# Mutating a minibinder against 50S ribosomal protein L7

The target is 50S ribosomal protein L7 from Peptostreptococcaceae.

Target sequence: MNKAKIQTLLGFAMKSGKLSLGENAVLETIKFGKAKIVFIASDASQNTSKRLLDKSNYRHIPVCMDLDRYELGKAIGREYCMSIALKDKNFALGIKKEMGGNAIEEKEDICNS

Starting binder sequence: SEQDRIDRRLFRRMVDVMAALERSSGPEARRLRARLRALLRIAERRGTLSENYVNLARRYAAQ

Folding the sequences together gives this model.
């Protein structure tokens, strides 16, 4: 896994309007089928992690839990961030490549879209 | 599809140039901006990448 490159891609995704931030916005993004990857801070509470993970797994959305709240925050220009939903397929492809298949969810075959 | 592969490669090249620009100055930054402008011409002609992303890349090229 290349955390620095994932953070760089998240930064560009933020600047181009491709992220939802925070648990409520992330849950809504999952609900409406717009989430391509969900990021959950590795140090999020058990309750937050379970809720977001359960909803993401139900929709077969890959989850990254390898970055803590400060690493996620740094990526998007904030002090910290507990959860992020990525809404763009091109950024998602780039990030999945840097994760090396470490996503918790079953890998989706993007070449069919 | 082959068109999707072309767009993924174009997207990745543009991202790599923008990331390098954040760490560059002087003659290197000028070369990277020129490269980004060339990639932007392709992206604008194809029209397949998101407008918000293309606008981000335009800002990096104009710096």
């Amino acid at each position: 896994m290349n955390k620095a490159k994932i953070q760089t891609l998240l930064g560009f995704a933020m600047k181009s309007g491709k992220l939802s931030l925070g648990e409520n916005a992330v849950l809504e993004t999952i609900k409406f089928g717009k989430a391509k990857i969900v990021f959950i801070a590795s140090d999020a509470s058990q309750n937050t992690s379970k809720r977001l993970l359960d909803k993401s797994n139900y929709r077969h959305i890959p989850v990254c839990m390898d970055l803590d709240r400060y690493e996620l925050g740094k990526a998007i220009g904030r002090e910290y961030c507990m959860s992020i939903a990525l809404k763009d397929k091109n950024f998602a492809l780039g990030i999945k490549k840097e994760m090396g298949g470490n996503a918790i969810e079953e890998k989706e075959d993007i070449c069919n879209s | 599809s082959e068109q999707d592969r072309i767009d993924r490669r174009l997207f990745r090249r543009m991202v790599d140039v923008m990331a390098a620009l954040e760490r560059s100055s002087g003659p290197e930054a000028r070369r990277l901006r020129a490269r980004l402008r060339a990639l932007l011409r392709i992206a604008e002609r194809r029209g397949t990448l998101s407008e918000n992303y293309v606008n981000l890349a335009r800002r990096y090229a104009a710096q």

All structures here, and all gains, losses and ties in binding, are computed rather than measured.

Round 1. The F11->R variant is predicted to bind the target far less strongly than the starting design, our first incumbent. In helix 1 of the binder, F11 rests against the target's N90 and F91. With arginine there, the binder cannot be placed reliably on the target. A likely reason is that a charged, flexible side chain is a poor substitute for a ring lying against another ring. F11 stays.

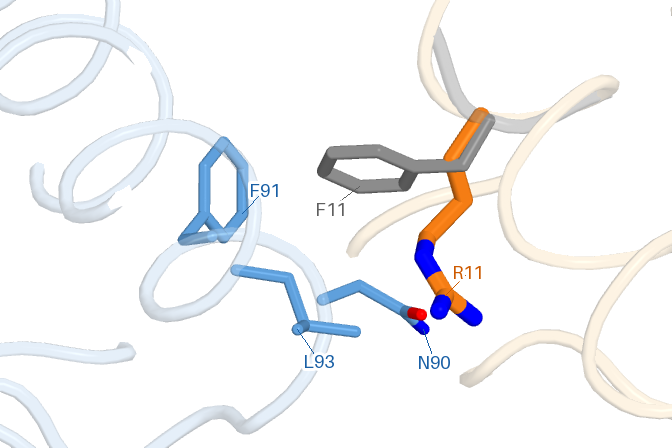
F11->R, with the variant overlaid on the earlier design's pose, showing the old side chain in gray, the new one in orange and target residues N90, F91 and L93 in blue. Here and below, any dashes link polar atoms that lie close in one sampled model; a bond that most other predictions lack is treated as absent in the text.

Round 2. Modelling F11->L together with N52->T suggests poorer binding. The pair removes the ring beside the target's F91 and, in binder helix 3, an asparagine that hydrogen-bonds to the backbone of the target's S16. No dependable complex emerges, so the new contacts are unknown. Leucine may fill the ring's space badly, but either mutation could be responsible, and neither is kept.

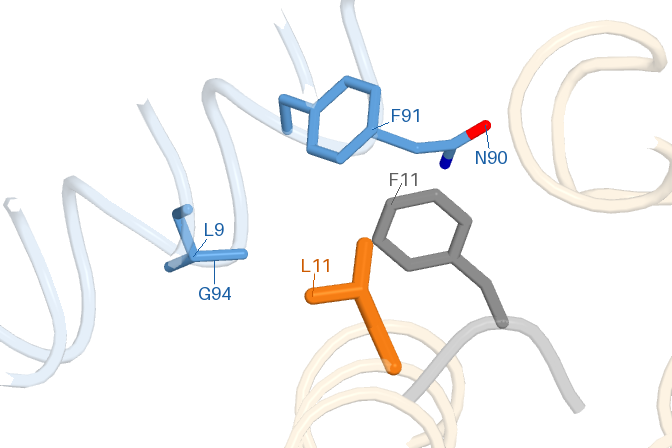
F11->L beside target residues L9, N90, F91 and G94.

Round 3. Engineered into the incumbent, the R12->E mutation greatly tightens predicted binding. On helix 1, R12 forms a salt bridge with the target's E98 but also lies close to the target's positively charged K5 and K97. Glutamate gives up that bridge and pairs with K97. The gain plausibly comes from taking arginine out of a crowd of positive charges, and this comparison cannot tell whether the new bridge adds much. The variant becomes the incumbent.

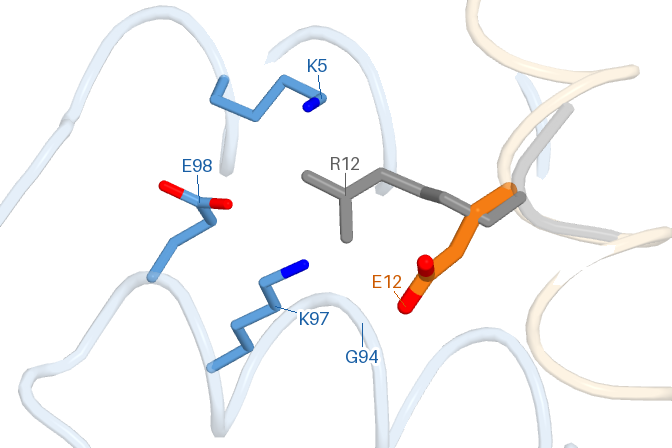
R12->E among target residues K5, G94, K97 and E98.

Round 4. Consider E22->Q, which makes little difference to computed binding. The binder's E22, in helix 1, lies against the target's F12 and forms a salt bridge with its K15. Glutamine, similar in shape but uncharged, keeps the packing and loses the bridge. This ion pair seems to be worth little, as is common where water competes for the charges. The incumbent keeps E22.

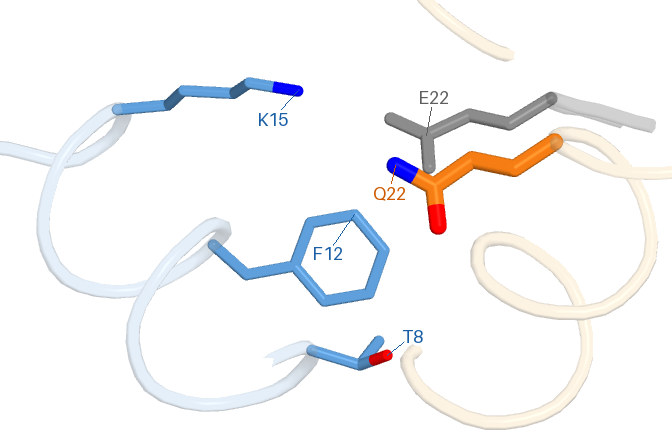
E22->Q with target residues T8, F12 and K15.

Round 5. With S50->A, the modelled complex stays about as stable as before. Removing the hydroxyl from this binder loop residue ends a hydrogen bond to the target's K18. Elsewhere, the binder's N52 shifts its packing from the target's S16 to K18, its Y53 gains packing and a hydrogen bond with the target's D88, and its V15 parts from the target's L9. These changes may cancel, or the serine's bond may simply matter little. S50 is retained.

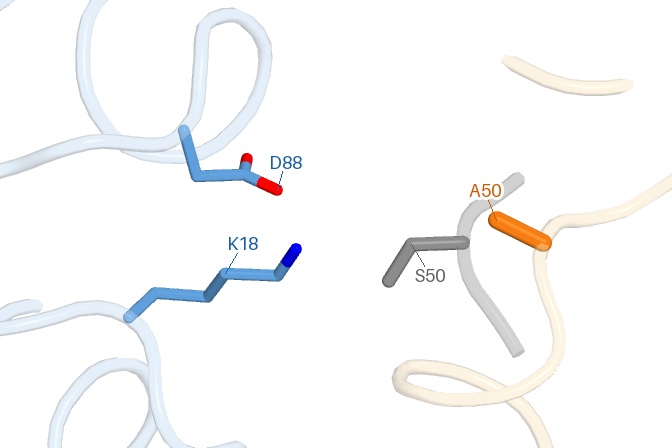
S50->A near target residues K18 and D88.

Round 6. For A19->Q, the prediction is weaker binding. On helix 1, the small A19 sits against the target's F12. Glutamine still meets that ring and also reaches the target's T8, adding packing and a hydrogen bond. The contacts do not explain the decline, and they show that a larger set of interactions need not mean a better design. The mutation is dropped.

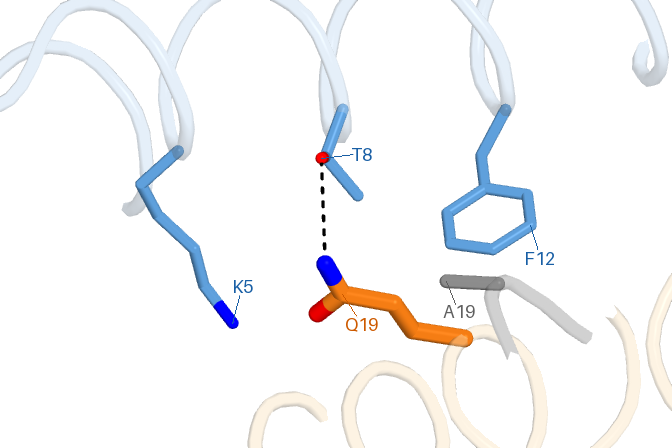
A19->Q facing target residues K5, T8 and F12.

Round 7. The variant combining N52->G and Y53->F appears, as modelled, to bind more strongly than the incumbent. Both positions are in binder helix 3. Glycine loses the asparagine's hydrogen bond to the backbone of the target's S16 and only grazes that residue, while phenylalanine keeps the tyrosine's contact with the target's F91. The bond from the binder's S50 to the target's K18 also disappears. Perhaps the polar groups removed cost more to strip of water than they repay, though neither mutation can be credited alone. Both pass into the new incumbent.

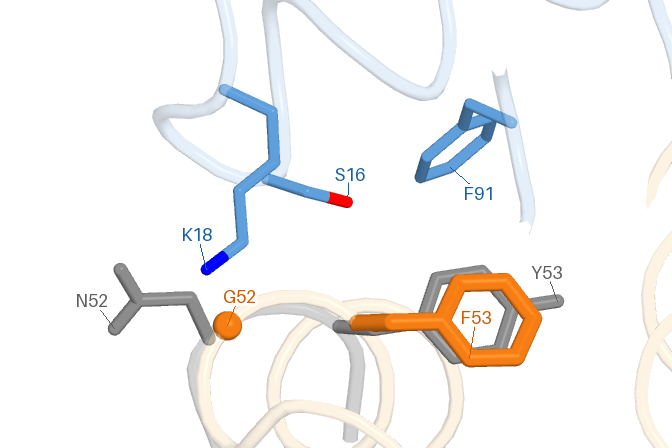
N52->G and Y53->F with target residues S16, K18 and F91.

Round 8. Evaluating R5->L with Y60->Q suggests essentially unchanged predicted binding. In helix 1, R5 only brushes the target's S113, and leucine finds no lasting partner. In helix 3, Y60 leans on the target's F12 and hydrogen-bonds to its K15, whereas glutamine scarcely reaches F12. Other binder residues around that ring may cover it well enough, although the two mutations could also offset each other. Neither is carried forward.

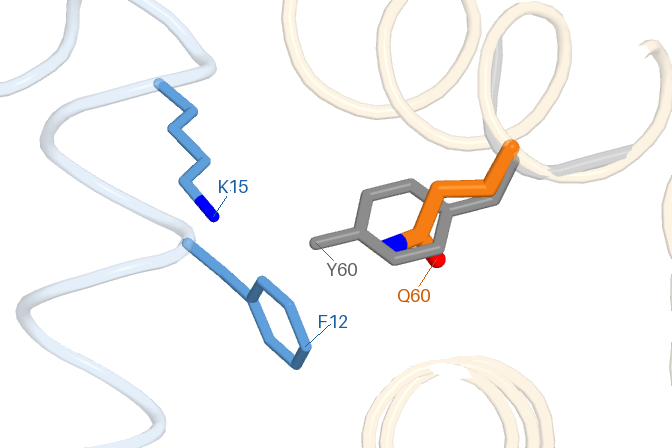
Y60->Q beside target residues F12 and K15.

Round 9. Introduced into the present incumbent, F11->R sharply loosens predicted binding. The binder's phenylalanine again lies against the target's N90 and F91, and the arginine variant again has no trustworthy bound arrangement. The gains made since round 1 do not rescue it, which suggests that the interface depends on this nonpolar contact. The incumbent stands.

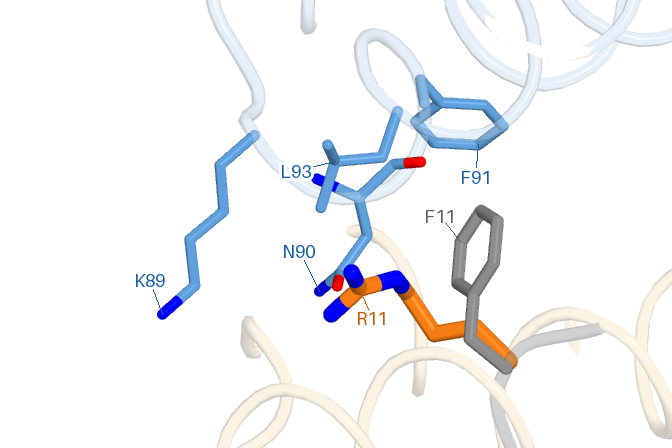
F11->R, superimposed on the earlier design's pose, with target residues K89, N90, F91 and L93.

Round 10. Take R8->Q next: it is predicted to help binding. On helix 1, R8 lies along the target's L93 and hydrogen-bonds to its backbone, but brings a positive charge near the target's K97. Glutamine stays against L93 and also meets the target's N90, hydrogen-bonding to both its side chain and its backbone. In addition, the binder's D4 gains a salt bridge with the target's K89, and its E12 settles against K97. Relief of charge repulsion is a plausible cause, possibly aided by the new contacts. Q8 joins the incumbent.

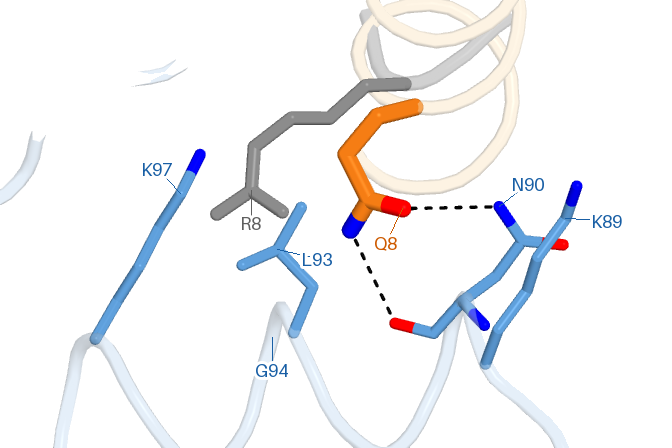
R8->Q among target residues K89, N90, L93, G94 and K97.

Round 11. After E12->K, the complex is expected to hold about as well as before. The binder's glutamate has both packing and a salt bridge with the target's K97. Lysine makes no persistent contact, while the binder's F11 picks up the target's L9. This tie refines the lesson of round 3: that gain probably owes more to losing arginine than to forming the bridge. A positive charge may also be easier to tolerate now that the binder's R8 is gone. E12 stays.

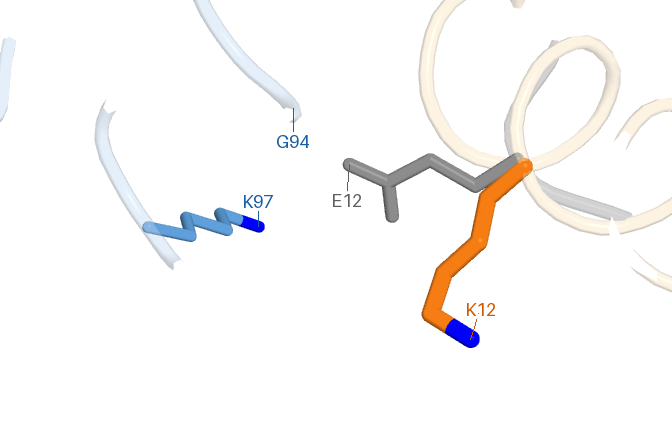
E12->K near target residues G94 and K97.

Round 12. For S1->D, the computed verdict is no real difference. Serine, at the binder's N-terminal tip, has only a glancing contact with the target's N112, and aspartate holds on to nothing. The position seems too peripheral for an added charge to count, and the incumbent is unchanged.

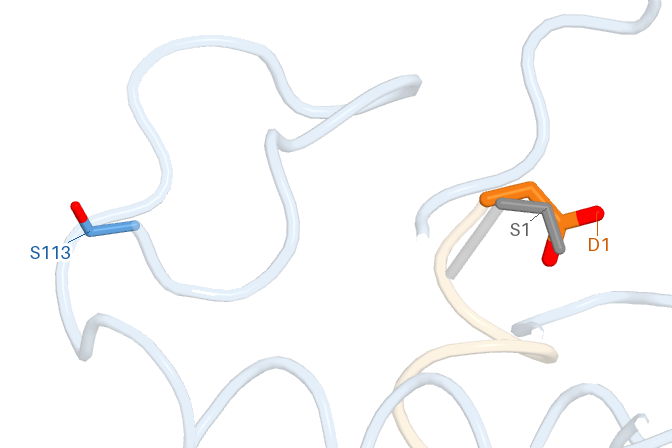
S1->D with target residue S113.

Round 13. The Q8->F variant is predicted to bind about as strongly as the incumbent. Phenylalanine gives up the glutamine's hydrogen bonds to the target's N90 and spreads across the target's N90, L93 and G94. The binder's F11 gains contact with the target's L9, while its E12 loses packing against the target's K97. Since an amide and a ring serve equally, the gain in round 10 likely reflects the removal of arginine more than any particular bond. Q8 is kept.

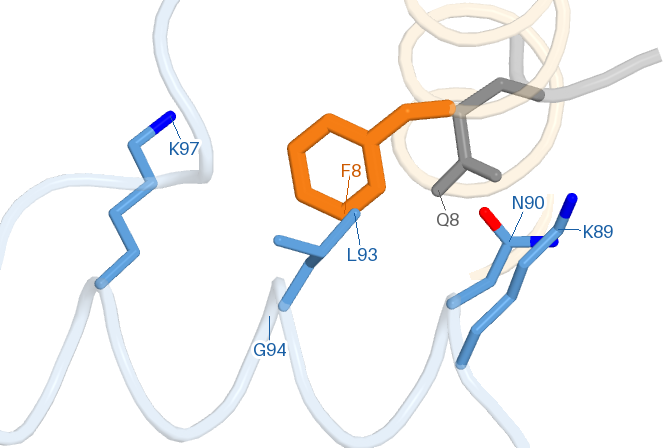
Q8->F among target residues K89, N90, L93, G94 and K97.

Round 14. Modelling D16->N points to much the same binding. On helix 1, D16 forms a salt bridge with the target's K5, and its neutral counterpart asparagine only skims that lysine. As in round 4, a single ion pair appears dispensable. The incumbent retains D16.

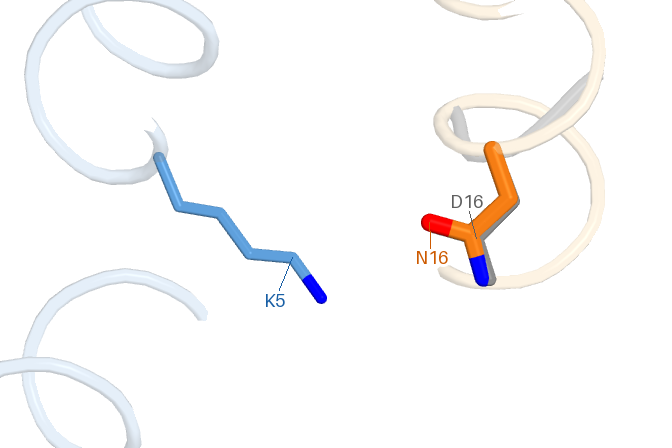
D16->N beside target residue K5.

Round 15. Placed in the incumbent, the R5->E mutation preserves predicted binding. Neither arginine nor glutamate at this helix 1 position keeps up any contact with the target. Reversing a charge presumably achieves little when the side chain has no close partner to attract or repel. The mutation is not adopted.

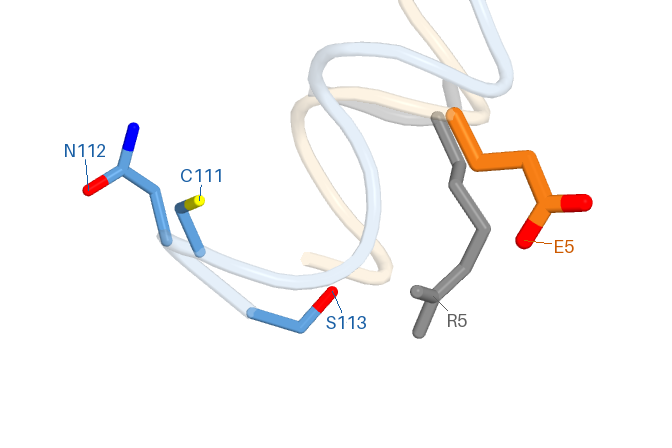
R5->E with target residues C111, N112 and S113.

Round 16. Now consider R5->I, which leaves computed binding about where it is. Isoleucine, like the arginine it replaces, stays clear of the target. With positive, negative and nonpolar side chains all faring alike, binder position 5 appears to lie outside the working interface. R5 remains.

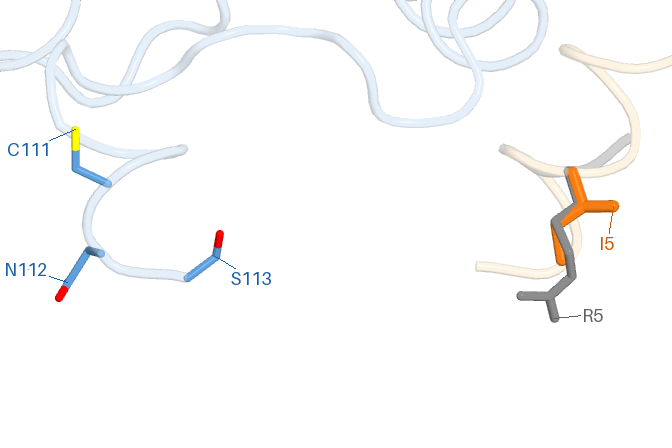
R5->I with target residues C111, N112 and S113.

Round 17. With A19->Q in the current incumbent, the modelled complex is about as strong as before. Glutamine keeps the alanine's contact with the target's F12, lies against its T8, and hydrogen-bonds to both T8 and the target's K5. The bond to K5, absent in round 6, might offset some cost of the larger residue, but the binder also differs elsewhere. Glutamine outperforms alanine in neither setting, and A19 stays.

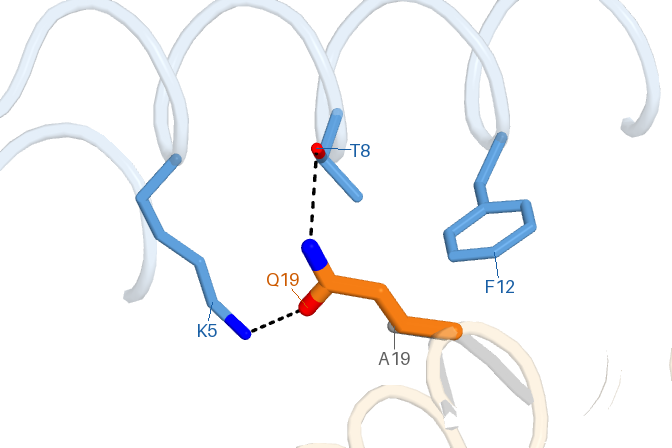
A19->Q beside target residues K5, T8 and F12.

Round 18. For D4->S, the prediction is no appreciable change. Near the start of helix 1, D4 pairs with the target's K89, while serine loses this salt bridge and makes only faint contact with the target's N112. Here too, a lone ion pair seems to contribute little. D4 is kept.

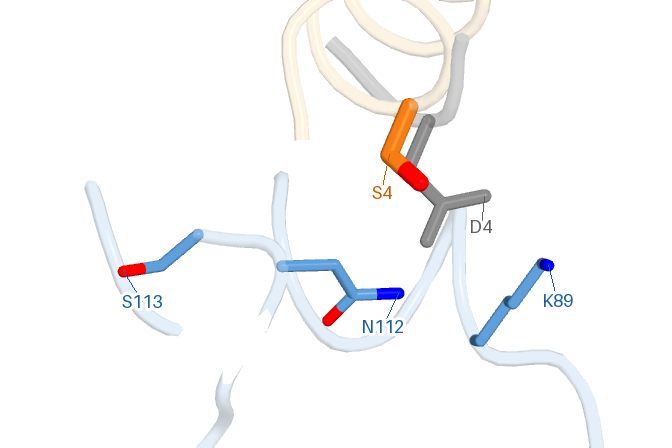
D4->S near target residues K89, N112 and S113.

The best design overall is the incumbent established in round 10. It carries R8->Q, R12->E, N52->G and Y53->F, has a confidently modelled interface, and is predicted to bind far better than the starting design.

Final binder sequence: SEQDRIDQRLFERMVDVMAALERSSGPEARRLRARLRALLRIAERRGTLSEGFVNLARRYAAQ

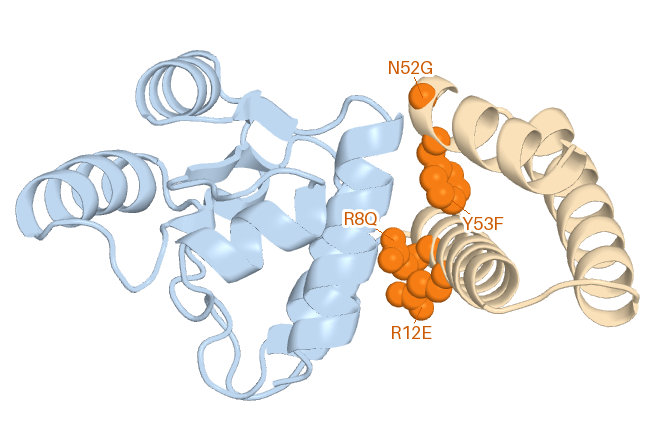
The whole final complex, with the target in pale blue, the binder in pale orange and the side chains that differ from the start as orange spheres.

The predictions favor a binder that covers the target's two phenylalanines, F12 and F91, with largely nonpolar side chains. The binder's F11 and F53 meet F91, and position 11 is the most sensitive one tested: arginine is very damaging in two backgrounds, and leucine, tried only alongside N52->T, also fares worse. Around the target's F12 lie the binder's V15, M18, A19, E22, L56 and Y60. Alanine suffices at position 19, while the case for V15, M18 and L56 rests on modelled contacts alone. In helix 3, G52 and F53 are favored as a pair over the more polar asparagine and tyrosine.

The predictions also favor keeping arginine out of binder positions 8 and 12, close to the target's K97. Glutamine or phenylalanine suits position 8, and glutamate suits position 12, where lysine is tolerated once Q8 is present. The salt bridges from the binder's D4, E12, D16 and E22 to the target's lysines can each be given up singly at little predicted cost, and binder positions 1 and 5 are indifferent to the changes tried. As modelled, this target rewards intact aromatic packing and freedom from crowded positive charge more than it rewards any extra hydrogen bond or ion pair.